A histidine, flanked by a valine and a leucine, sits within a largely helical site that mixes charged and oily side chains. The site belongs to the FAD assembly factor SdhE from Alphaproteobacteria, and the binder is an antibody Fv. Every structure and change in binding described here comes from a model's predictions, not from experiment.

Target sequence: MTSEKLSNRARRLIYQASYTGMKETDLLLGHFAKVHLPDLNDNELDDFEALLKVGDPIIYAWVMEKEPVPMHYNTRVFQLIKKFKKI

Starting design: VH: QVKLVESGGGVVQPGRSLRLSCEASGFTFDEFSMHWVRQAPGKGLEWVAVIFFDGDEKYYADSVKGRFTISRDNSKNTVFMQMDSLRAEDTAVYYCHRRGGDSGDLFDYWGQGTLVTVSS VL: DIQMTQSPSTLSASVGDRVTITCRASQSIVDSLAWYQQKAGKAPKLLIYKASNLQSGVPSRFSGSGSETDFTLTISSLQPDDVATYYCQQVFGITRTFGQGTKVEIK

This is the structural model for those sequences.
């Protein structure tokens, strides 16, 4: 993925994170994406995109520690999001 | 080659206003959030403000909130800071700062700064 | 805001000494910490990003460590060119607060 494609990808992912349908999750993921996505490498962007595909109710349950996050999704990106919610 | 050039600094009396500009070149400007960072003479670095890449979200340090306004014009590759109700403690070199990577590495760019002196 | 507490304020050491500077965040920032070097009259220069990653062109005698709240910048063998003020900065939150700075001098 080129630098221009990554930038366009980051813009699309920021939009997707901001308009996922649940207000609390949209605010968290949207603000996280605006702050952090510019600094993520390709593997970390892959991890964020995979997380978005899981769906807001499931992400919310993991972030709020109502359910344990599976190992596959327990990435650096997920840990950043979990700590970001305390801001 | 990435270049950030600040301008608009000067000597002003307390209560007056100044407008700072930072012209950017060498990168896709509308993909990056832009920051202002200041440093009072003989003091440490203080983060002042950010404007996000789309121009919609802006955040400020408590020390300047309500007095400073950051803005950007993506068609001119320029970020601005309107500084109103200036105080002696606003005396500093003001840096324009871009942070973020193009290829997964973090690239960090600063301007040379513009001096603002607020004194009677 | 996330407060960054840096120590010491001033450090005096001999050429060749190992120098250690610490930075503590008021809450977890995971690894979202940068270290900067600033020489008199110049803009800051990035040394370390993501707590431990050396920026391109920075000498290998610089290293960073730590996570969550406690971070360390180490200069393994102090050189005259390393006389500067060093700052940590959290880049985790929306605001990007700095530590107070550490001035490093040669004895």
């Amino acid at each position: 993925m080129t630098s221009e494609k990554l930038s366009n990808r980051a813009r699309r992912l920021i939009y997707q994170a901001s308009y996922t349908g649940m207000k609390e999750t949209d605010l968290l993921l949207g603000h996280f994406a605006k702050v952090h996505l510019p600094d993520l490498n390709d593997n970390e962007l892959d991890d964020f995109e995979a997380l978005l595909k899981v769906g807001d109710p499931i992400i919310y349950a993991w972030v709020m520690e109502k359910e344990p996050v599976p190992m596959h999704y327990n990435t650096r990106v997920f840990q950043l999001i979990k700590k970001f919610k305390k801001i | 080659q990435v270049k950030l050039v600040e301008s608009g600094g000067g000597v002003v009396q307390p209560g007056r206003s100044l407008r700072l500009s930072c012209e950017a070149s060498g990168f896709t400007f509308d993909e990056f959030s832009m920051h202002w960072v200041r440093q009072a003479p003989g003091k440490g670095l203080e983060w002042v403000a950010v404007i996000f890449f789309d121009g919609d979200e802006k955040y400020y340090a408590d020390s300047v909130k309500g007095r400073f306004t950051i803005s950007r014009d993506n068609s001119k590759n320029t970020v601005f800071m309107q500084m109103d109700s200036l105080r002696a403690e606003d005396t500093a070199v003001y840096y324009c700062h871009r942070r973020g990577g193009d290829s997964g590495d973090l690239f960090d760019y600063w301007g040379q700064g513009t001096l603002v002196t607020v004194s009677s | 805001d996330i407060q960054m507490t840096q120590s010491p304020s001033t450090l005096s050491a001999s050429v060749g000494d190992r120098v250690t500077i610490t930075c503590r965040a008021s809450q977890s920032i995971v690894d979202s910490l940068a270290w900067y070097q600033q020489k008199a009259g110049k803009a800051p220069k990035l040394l370390i990003y993501k707590a431990s990653n050396l920026q391109s062109g920075v000498p290998s005698r610089f290293s960073g460590s730590g996570s969550e709240t406690d971070f360390t910048l180490t200069i393994s063998s102090l050189q005259p060119d390393d006389v500067a003020t060093y700052y940590c900065q959290q880049v985790f939150g929306i605001t990007r607060t700095f530590g107070q700075g550490t001035k490093v001098e040669i004895k």

Numbering is sequential along each chain, and each round is compared with the working design, the best so far.

Round 1. What does heavy-chain Asp102Asn do in CDR-H3, where the aspartate grazes target Ser3 and Leu6?

Result: Predicted binding is essentially unchanged, and the working design stays. Asn102 makes a backbone-to-backbone hydrogen bond with target Pro38, and contacts shift along the target's N-terminus. The negative charge seems dispensable.

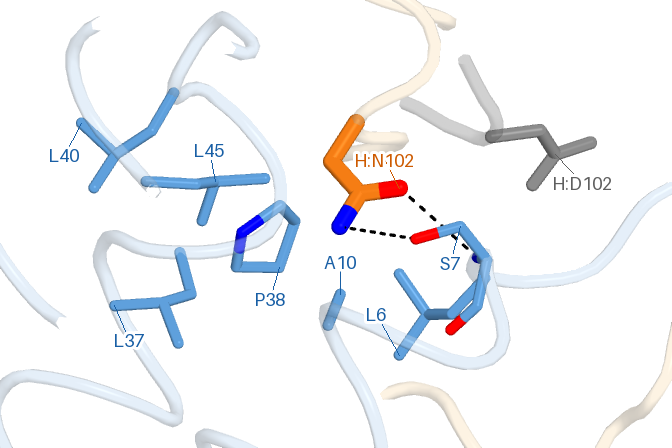
Heavy-chain Asp102Asn near target Leu6 and Pro38, with the old side chain gray, the new one orange and the target blue. Here and below, any dashes link polar atoms that lie close in one sampled model; some don't hold up in repeat predictions, and the text doesn't count them.

Round 2. How does heavy-chain Arg99Ser fare, replacing a CDR-H3 arginine that forms a salt bridge with target Asp39?

Result: Predicted affinity falls sharply, and the model cannot place the variant reliably. Serine has neither the reach nor the charge to pair with Asp39, which suggests that this bridge is an anchor.

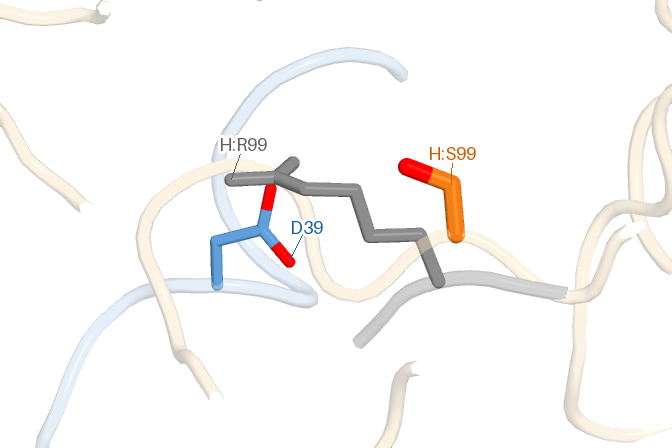
Heavy-chain Arg99Ser beside target Asp39.

Round 3. What follows from light-chain Ile94Ala, at a CDR-L3 position that brushes target Val35 and Phe84?

Result: The two designs are about level by the score, so isoleucine stays. Alanine still brushes Val35 but no longer reaches Phe84, a contact apparently too faint to matter at this stage.

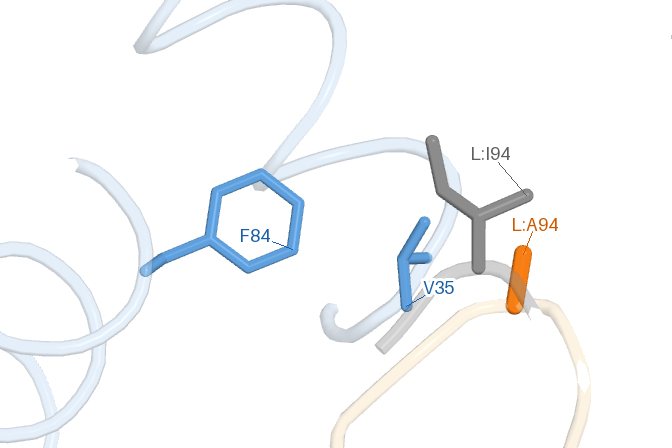
Light-chain Ile94Ala with target Val35 and Phe84.

Round 4. What about heavy-chain Gly104Tyr with light-chain Ile94Val? The CDR-H3 glycine just reaches target Asn41, and the isoleucine skims target Val35 and Phe84.

Result: The pair underperforms in silico and has no dependable pose. Since position 94 tolerates alanine, the likelier problem is tyrosine crowding or stiffening CDR-H3, though neither substitution is tested alone.

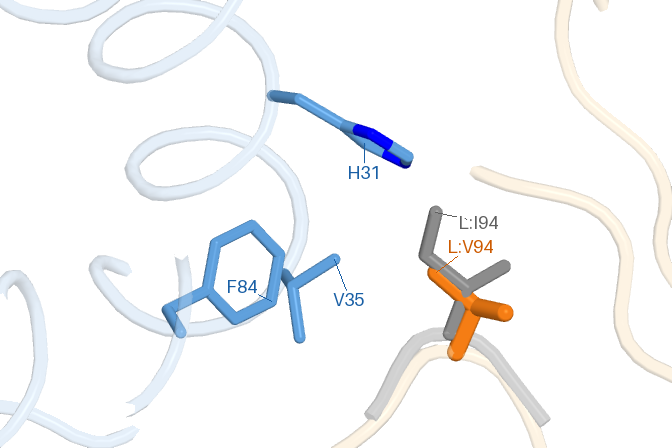
Light-chain Ile94Val near target His31, Val35 and Phe84.

Round 5. How do heavy-chain Phe52Tyr and light-chain Val30Trp fare together? The CDR-H2 phenylalanine rests against target Lys34 and Val35, and the CDR-L1 valine against target Leu80 and Lys83.

Result: The calculation strongly disfavors them, leaving the pose uncertain. An added hydroxyl or a bulky indole could each upset a close nonpolar fit, and their effects cannot be separated.

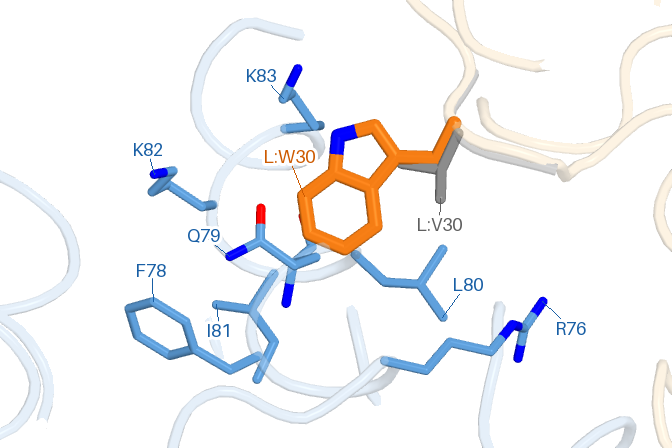
Light-chain Val30Trp near target Gln79, Leu80 and Lys83.

Round 6. What is the effect of light-chain Phe92Thr? This CDR-L3 ring lies against target His36, Leu80, Lys83, Phe84 and Ile87, while its backbone hydrogen-bonds to His36.

Result: Predicted binding is greatly reduced, and no trustworthy pose emerges. Threonine is probably too short and too polar to cover this mostly hydrophobic patch.

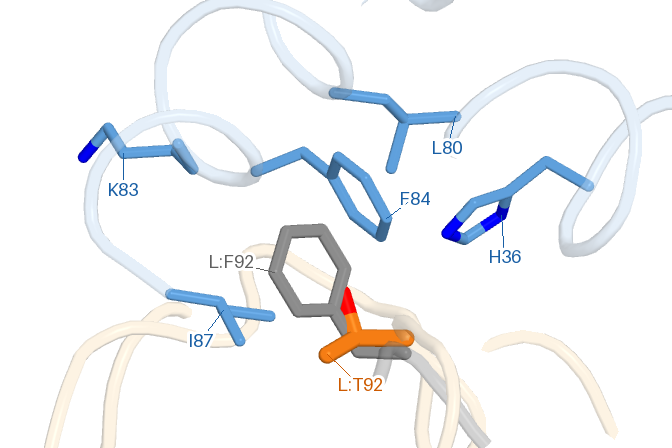
Light-chain Phe92Thr among target His36, Leu80, Lys83, Phe84 and Ile87.

Round 7. What happens with light-chain Phe92Leu and Gly93Ser? The phenylalanine covers that same patch, and the neighboring glycine makes glancing contact with target Val35 and Ile87.

Result: Predicted affinity rises, and the pair enters the working design. Leu92 keeps the backbone bond to His36 and nestles against Leu80, Lys83 and Ile87. Ser93 also meets Ile87, and light-chain Ile94 settles onto Phe84, although light-chain Glu68 loses its salt bridge to Lys83. Position 92 seems to need hydrophobic bulk but not a ring; credit for the gain belongs to the pair.

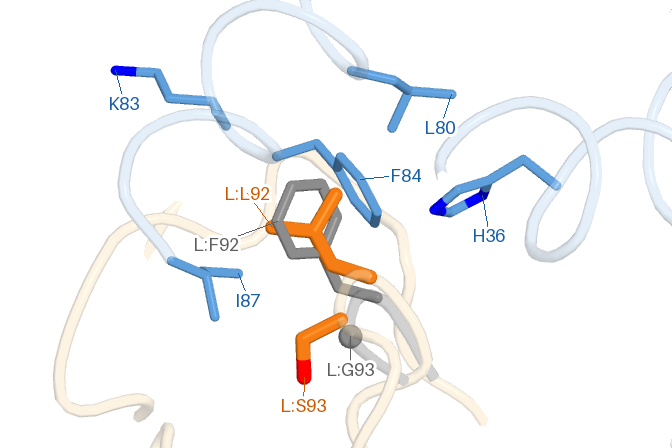
Light-chain Phe92Leu and Gly93Ser with target His36, Leu80, Lys83, Phe84 and Ile87.

Round 8. What comes of heavy-chain Asp102Ser with light-chain Arg96Phe? The aspartate now grazes target Pro38, Asp39 and Arg76, and the CDR-L3 arginine hydrogen-bonds to the backbone of target Val35.

Result: The variant is inferior by the score. Ser102 bonds to the backbone of Asp39 and Phe96 leans on Val35, but the pose shifts and light-chain Ile94 leaves Phe84. Losing the arginine's hydrogen bond may cost more than the new contacts return.

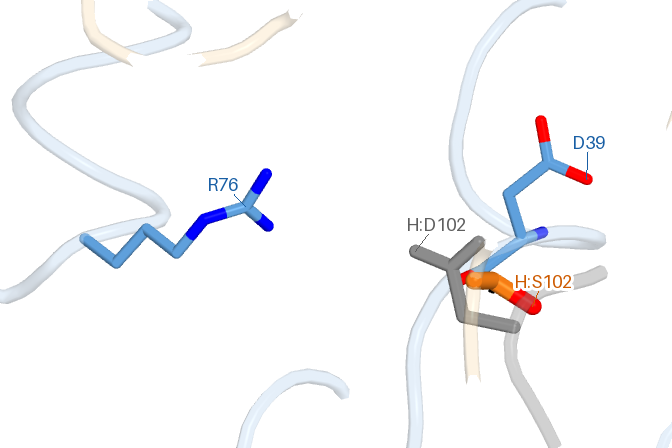
Heavy-chain Asp102Ser with target Asp39 and Arg76.

Round 9. What does light-chain Ser32Asn do in CDR-L1, where serine lightly touches target His36, Arg76 and Leu80?

Result: Predicted affinity drops steeply, with no convincing pose. Such faint contacts do not explain the loss, but the space may admit only a small side chain.

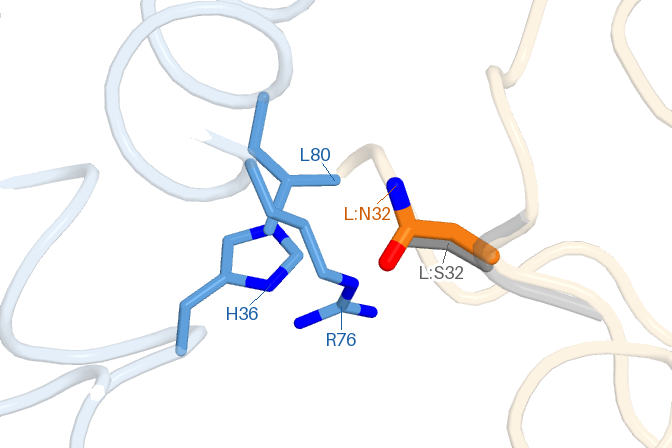
Light-chain Ser32Asn near target His36, Arg76 and Leu80.

Round 10. How does heavy-chain Asp102Asn behave alongside heavy-chain Asp105Tyr? In CDR-H3, Asp102 skims target Pro38, Asp39 and Arg76, while Asp105 has no lasting target contact.

Result: The combination outperforms the working design in silico and replaces it. Asn102 only brushes target Lys5 and Pro38, and Tyr105 makes no stable contact. Elsewhere, heavy-chain Phe27 gains packing with target Glu4, and heavy-chain Glu57 with target His31. The benefit looks indirect, perhaps from less negative charge near the target's acidic residues. Asn102 alone was neutral, but in an earlier design, so Tyr105 cannot take sole credit.

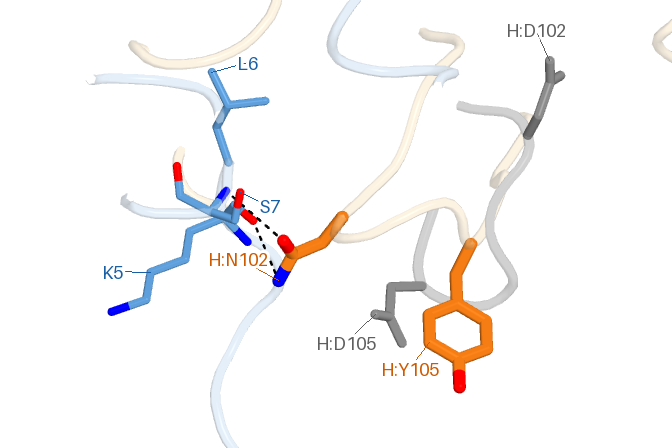
Heavy-chain Asp102Asn and Asp105Tyr with target Lys5, Leu6 and Ser7.

Round 11. What about heavy-chain Phe107Lys, where the CDR-H3 ring presses against target Glu4?

Result: Predicted binding holds about steady, and phenylalanine stays. Lysine only grazes Glu4 and forms no salt bridge. New backbone hydrogen bonds from heavy-chain Gly26 and Phe27 to the target's N-terminus may offset the lost packing.

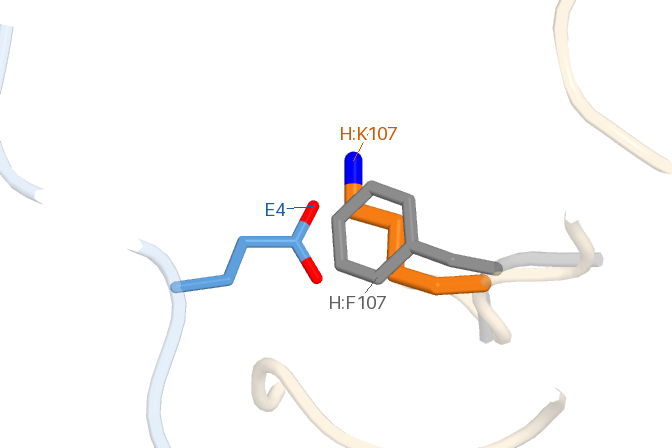
Heavy-chain Phe107Lys beside target Glu4.

Round 12. What does heavy-chain Ser33Leu do at a CDR-H1 position with no regular target contact?

Result: Predicted binding is improved, and leucine joins the working design. It reaches target Val35, plausibly covering nonpolar surface that serine left open. Heavy-chain Gly26 also gains a backbone bond with target Glu4, while heavy-chain Asp54 gives up its salt bridge to target Lys34.

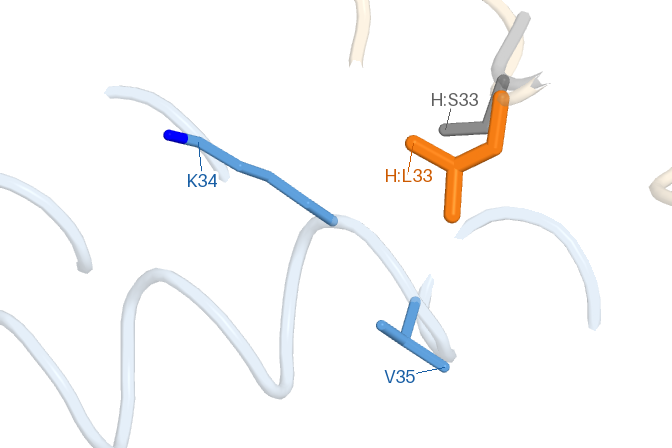
Heavy-chain Ser33Leu with target Lys34 and Val35.

Round 13. How does heavy-chain Phe107Lys fare with light-chain Thr95Pro? The phenylalanine sits against target Glu4, and the CDR-L3 threonine has no persistent target contact.

Result: The calculation disfavors the pair. Neither new residue holds a contact, heavy-chain Leu33 leaves target Val35, and light-chain Ile94 leaves target Phe84. Lys107 was tolerated in an earlier design, so proline may be distorting CDR-L3.

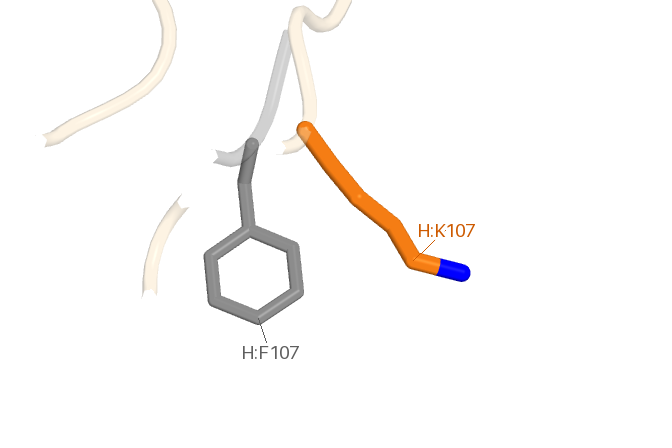
Heavy-chain Phe107Lys, with no target residue near enough to draw.

Round 14. What follows from heavy-chain Gly26Trp and Arg98Gly? Both original residues engage target Glu4, the CDR-H1 glycine backbone to backbone and the CDR-H3 arginine through a salt bridge.

Result: The variant underperforms badly in silico. Neither replacement keeps a stable target contact, and heavy-chain Thr28 also loses its backbone bond to Glu4. Together they appear to release the target's N-terminus.

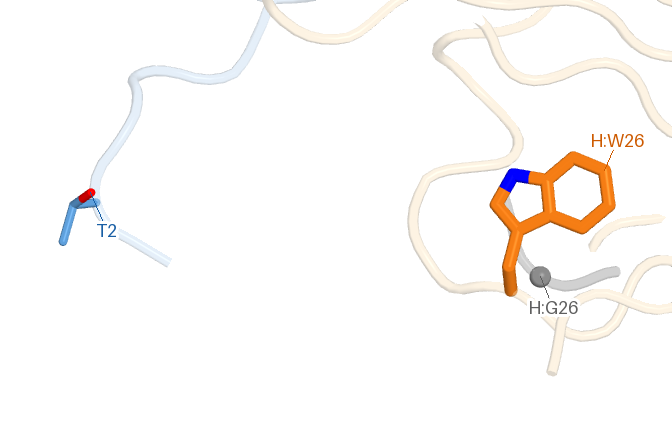
Heavy-chain Gly26Trp near target Thr2.

Round 15. What is the effect of heavy-chain Glu31Lys with light-chain Ser32Tyr? The CDR-H1 glutamate forms a salt bridge with target Arg11, hydrogen-bonds to the backbone of target Leu6 and lies against both. The serine brushes target His36, Arg76 and Leu80.

Result: Predicted binding is far weaker, and the pose is unresolved. Lysine would put like charge beside Arg11, and tyrosine enlarges a position that did not tolerate asparagine. Either could be responsible.

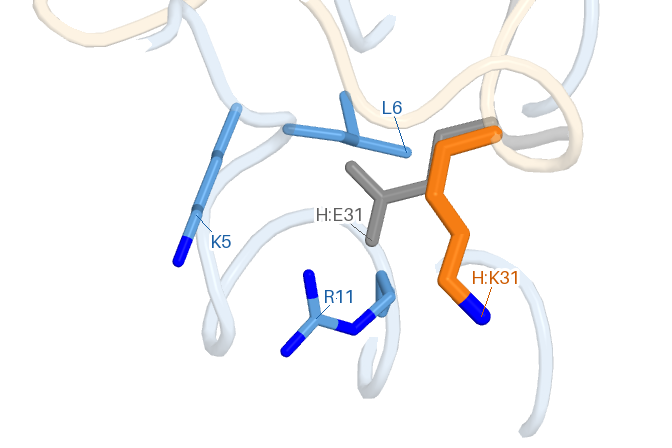
Heavy-chain Glu31Lys with target Lys5, Leu6 and Arg11.

Round 16. What happens with heavy-chain Glu31Trp and Glu57Asn? Glu31 engages target Leu6 and Arg11 as before, while Glu57 in CDR-H2 touches and hydrogen-bonds to target His31.

Result: Predicted affinity falls. Trp31 preserves the packing but not the salt bridge or hydrogen bond, and Asn57 only skims His31, where heavy-chain Tyr59 takes over. Heavy-chain Gly26 and Arg98 also lose their bonds to target Glu4. Packing apparently cannot replace these polar links.

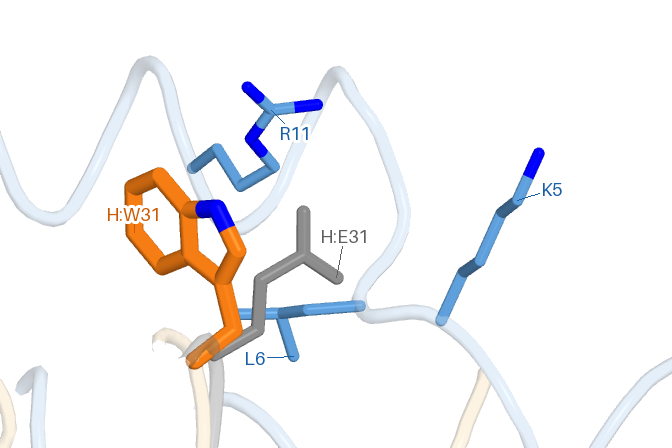
Heavy-chain Glu31Trp with target Lys5, Leu6 and Arg11.

The best design overall comes from round 12 and carries heavy-chain Ser33Leu, Asp102Asn and Asp105Tyr with light-chain Phe92Leu and Gly93Ser. It is far superior to the start by the score, though its modelled interface is only moderately confident.

Final design: VH: QVKLVESGGGVVQPGRSLRLSCEASGFTFDEFLMHWVRQAPGKGLEWVAVIFFDGDEKYYADSVKGRFTISRDNSKNTVFMQMDSLRAEDTAVYYCHRRGGNSGYLFDYWGQGTLVTVSS VL: DIQMTQSPSTLSASVGDRVTITCRASQSIVDSLAWYQQKAGKAPKLLIYKASNLQSGVPSRFSGSGSETDFTLTISSLQPDDVATYYCQQVLSITRTFGQGTKVEIK

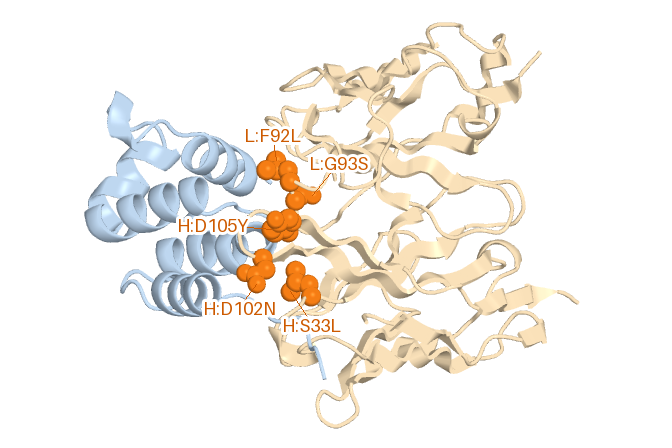
The final complex, with the target pale blue, the binder pale orange and the substituted side chains as orange spheres.

For this target, the predictions favor hydrophobic contacts framed by matched charges. Target Leu80, Lys83 and Phe84 suit leucine at light-chain 92, whose backbone bonds to target His36, with Ser93 alongside on target Ile87. Target Val35 suits leucine at heavy-chain 33, with heavy-chain Phe52 packing there too and light-chain Arg96 bonding to its backbone.

Among the charges, heavy-chain Arg99 opposite target Asp39 has the clearest support. Paired substitutions also argue for keeping heavy-chain Glu31 at target Arg11, and heavy-chain Arg98 and Gly26 at target Glu4. Neutral residues at heavy-chain 102 and 105 are favored together.

The predictions disfavor a small polar residue at light-chain 92 and enlarging light-chain Ser32. Less certainly, they warn against bulky rings at light-chain 30 or heavy-chain 104, and proline at light-chain 95.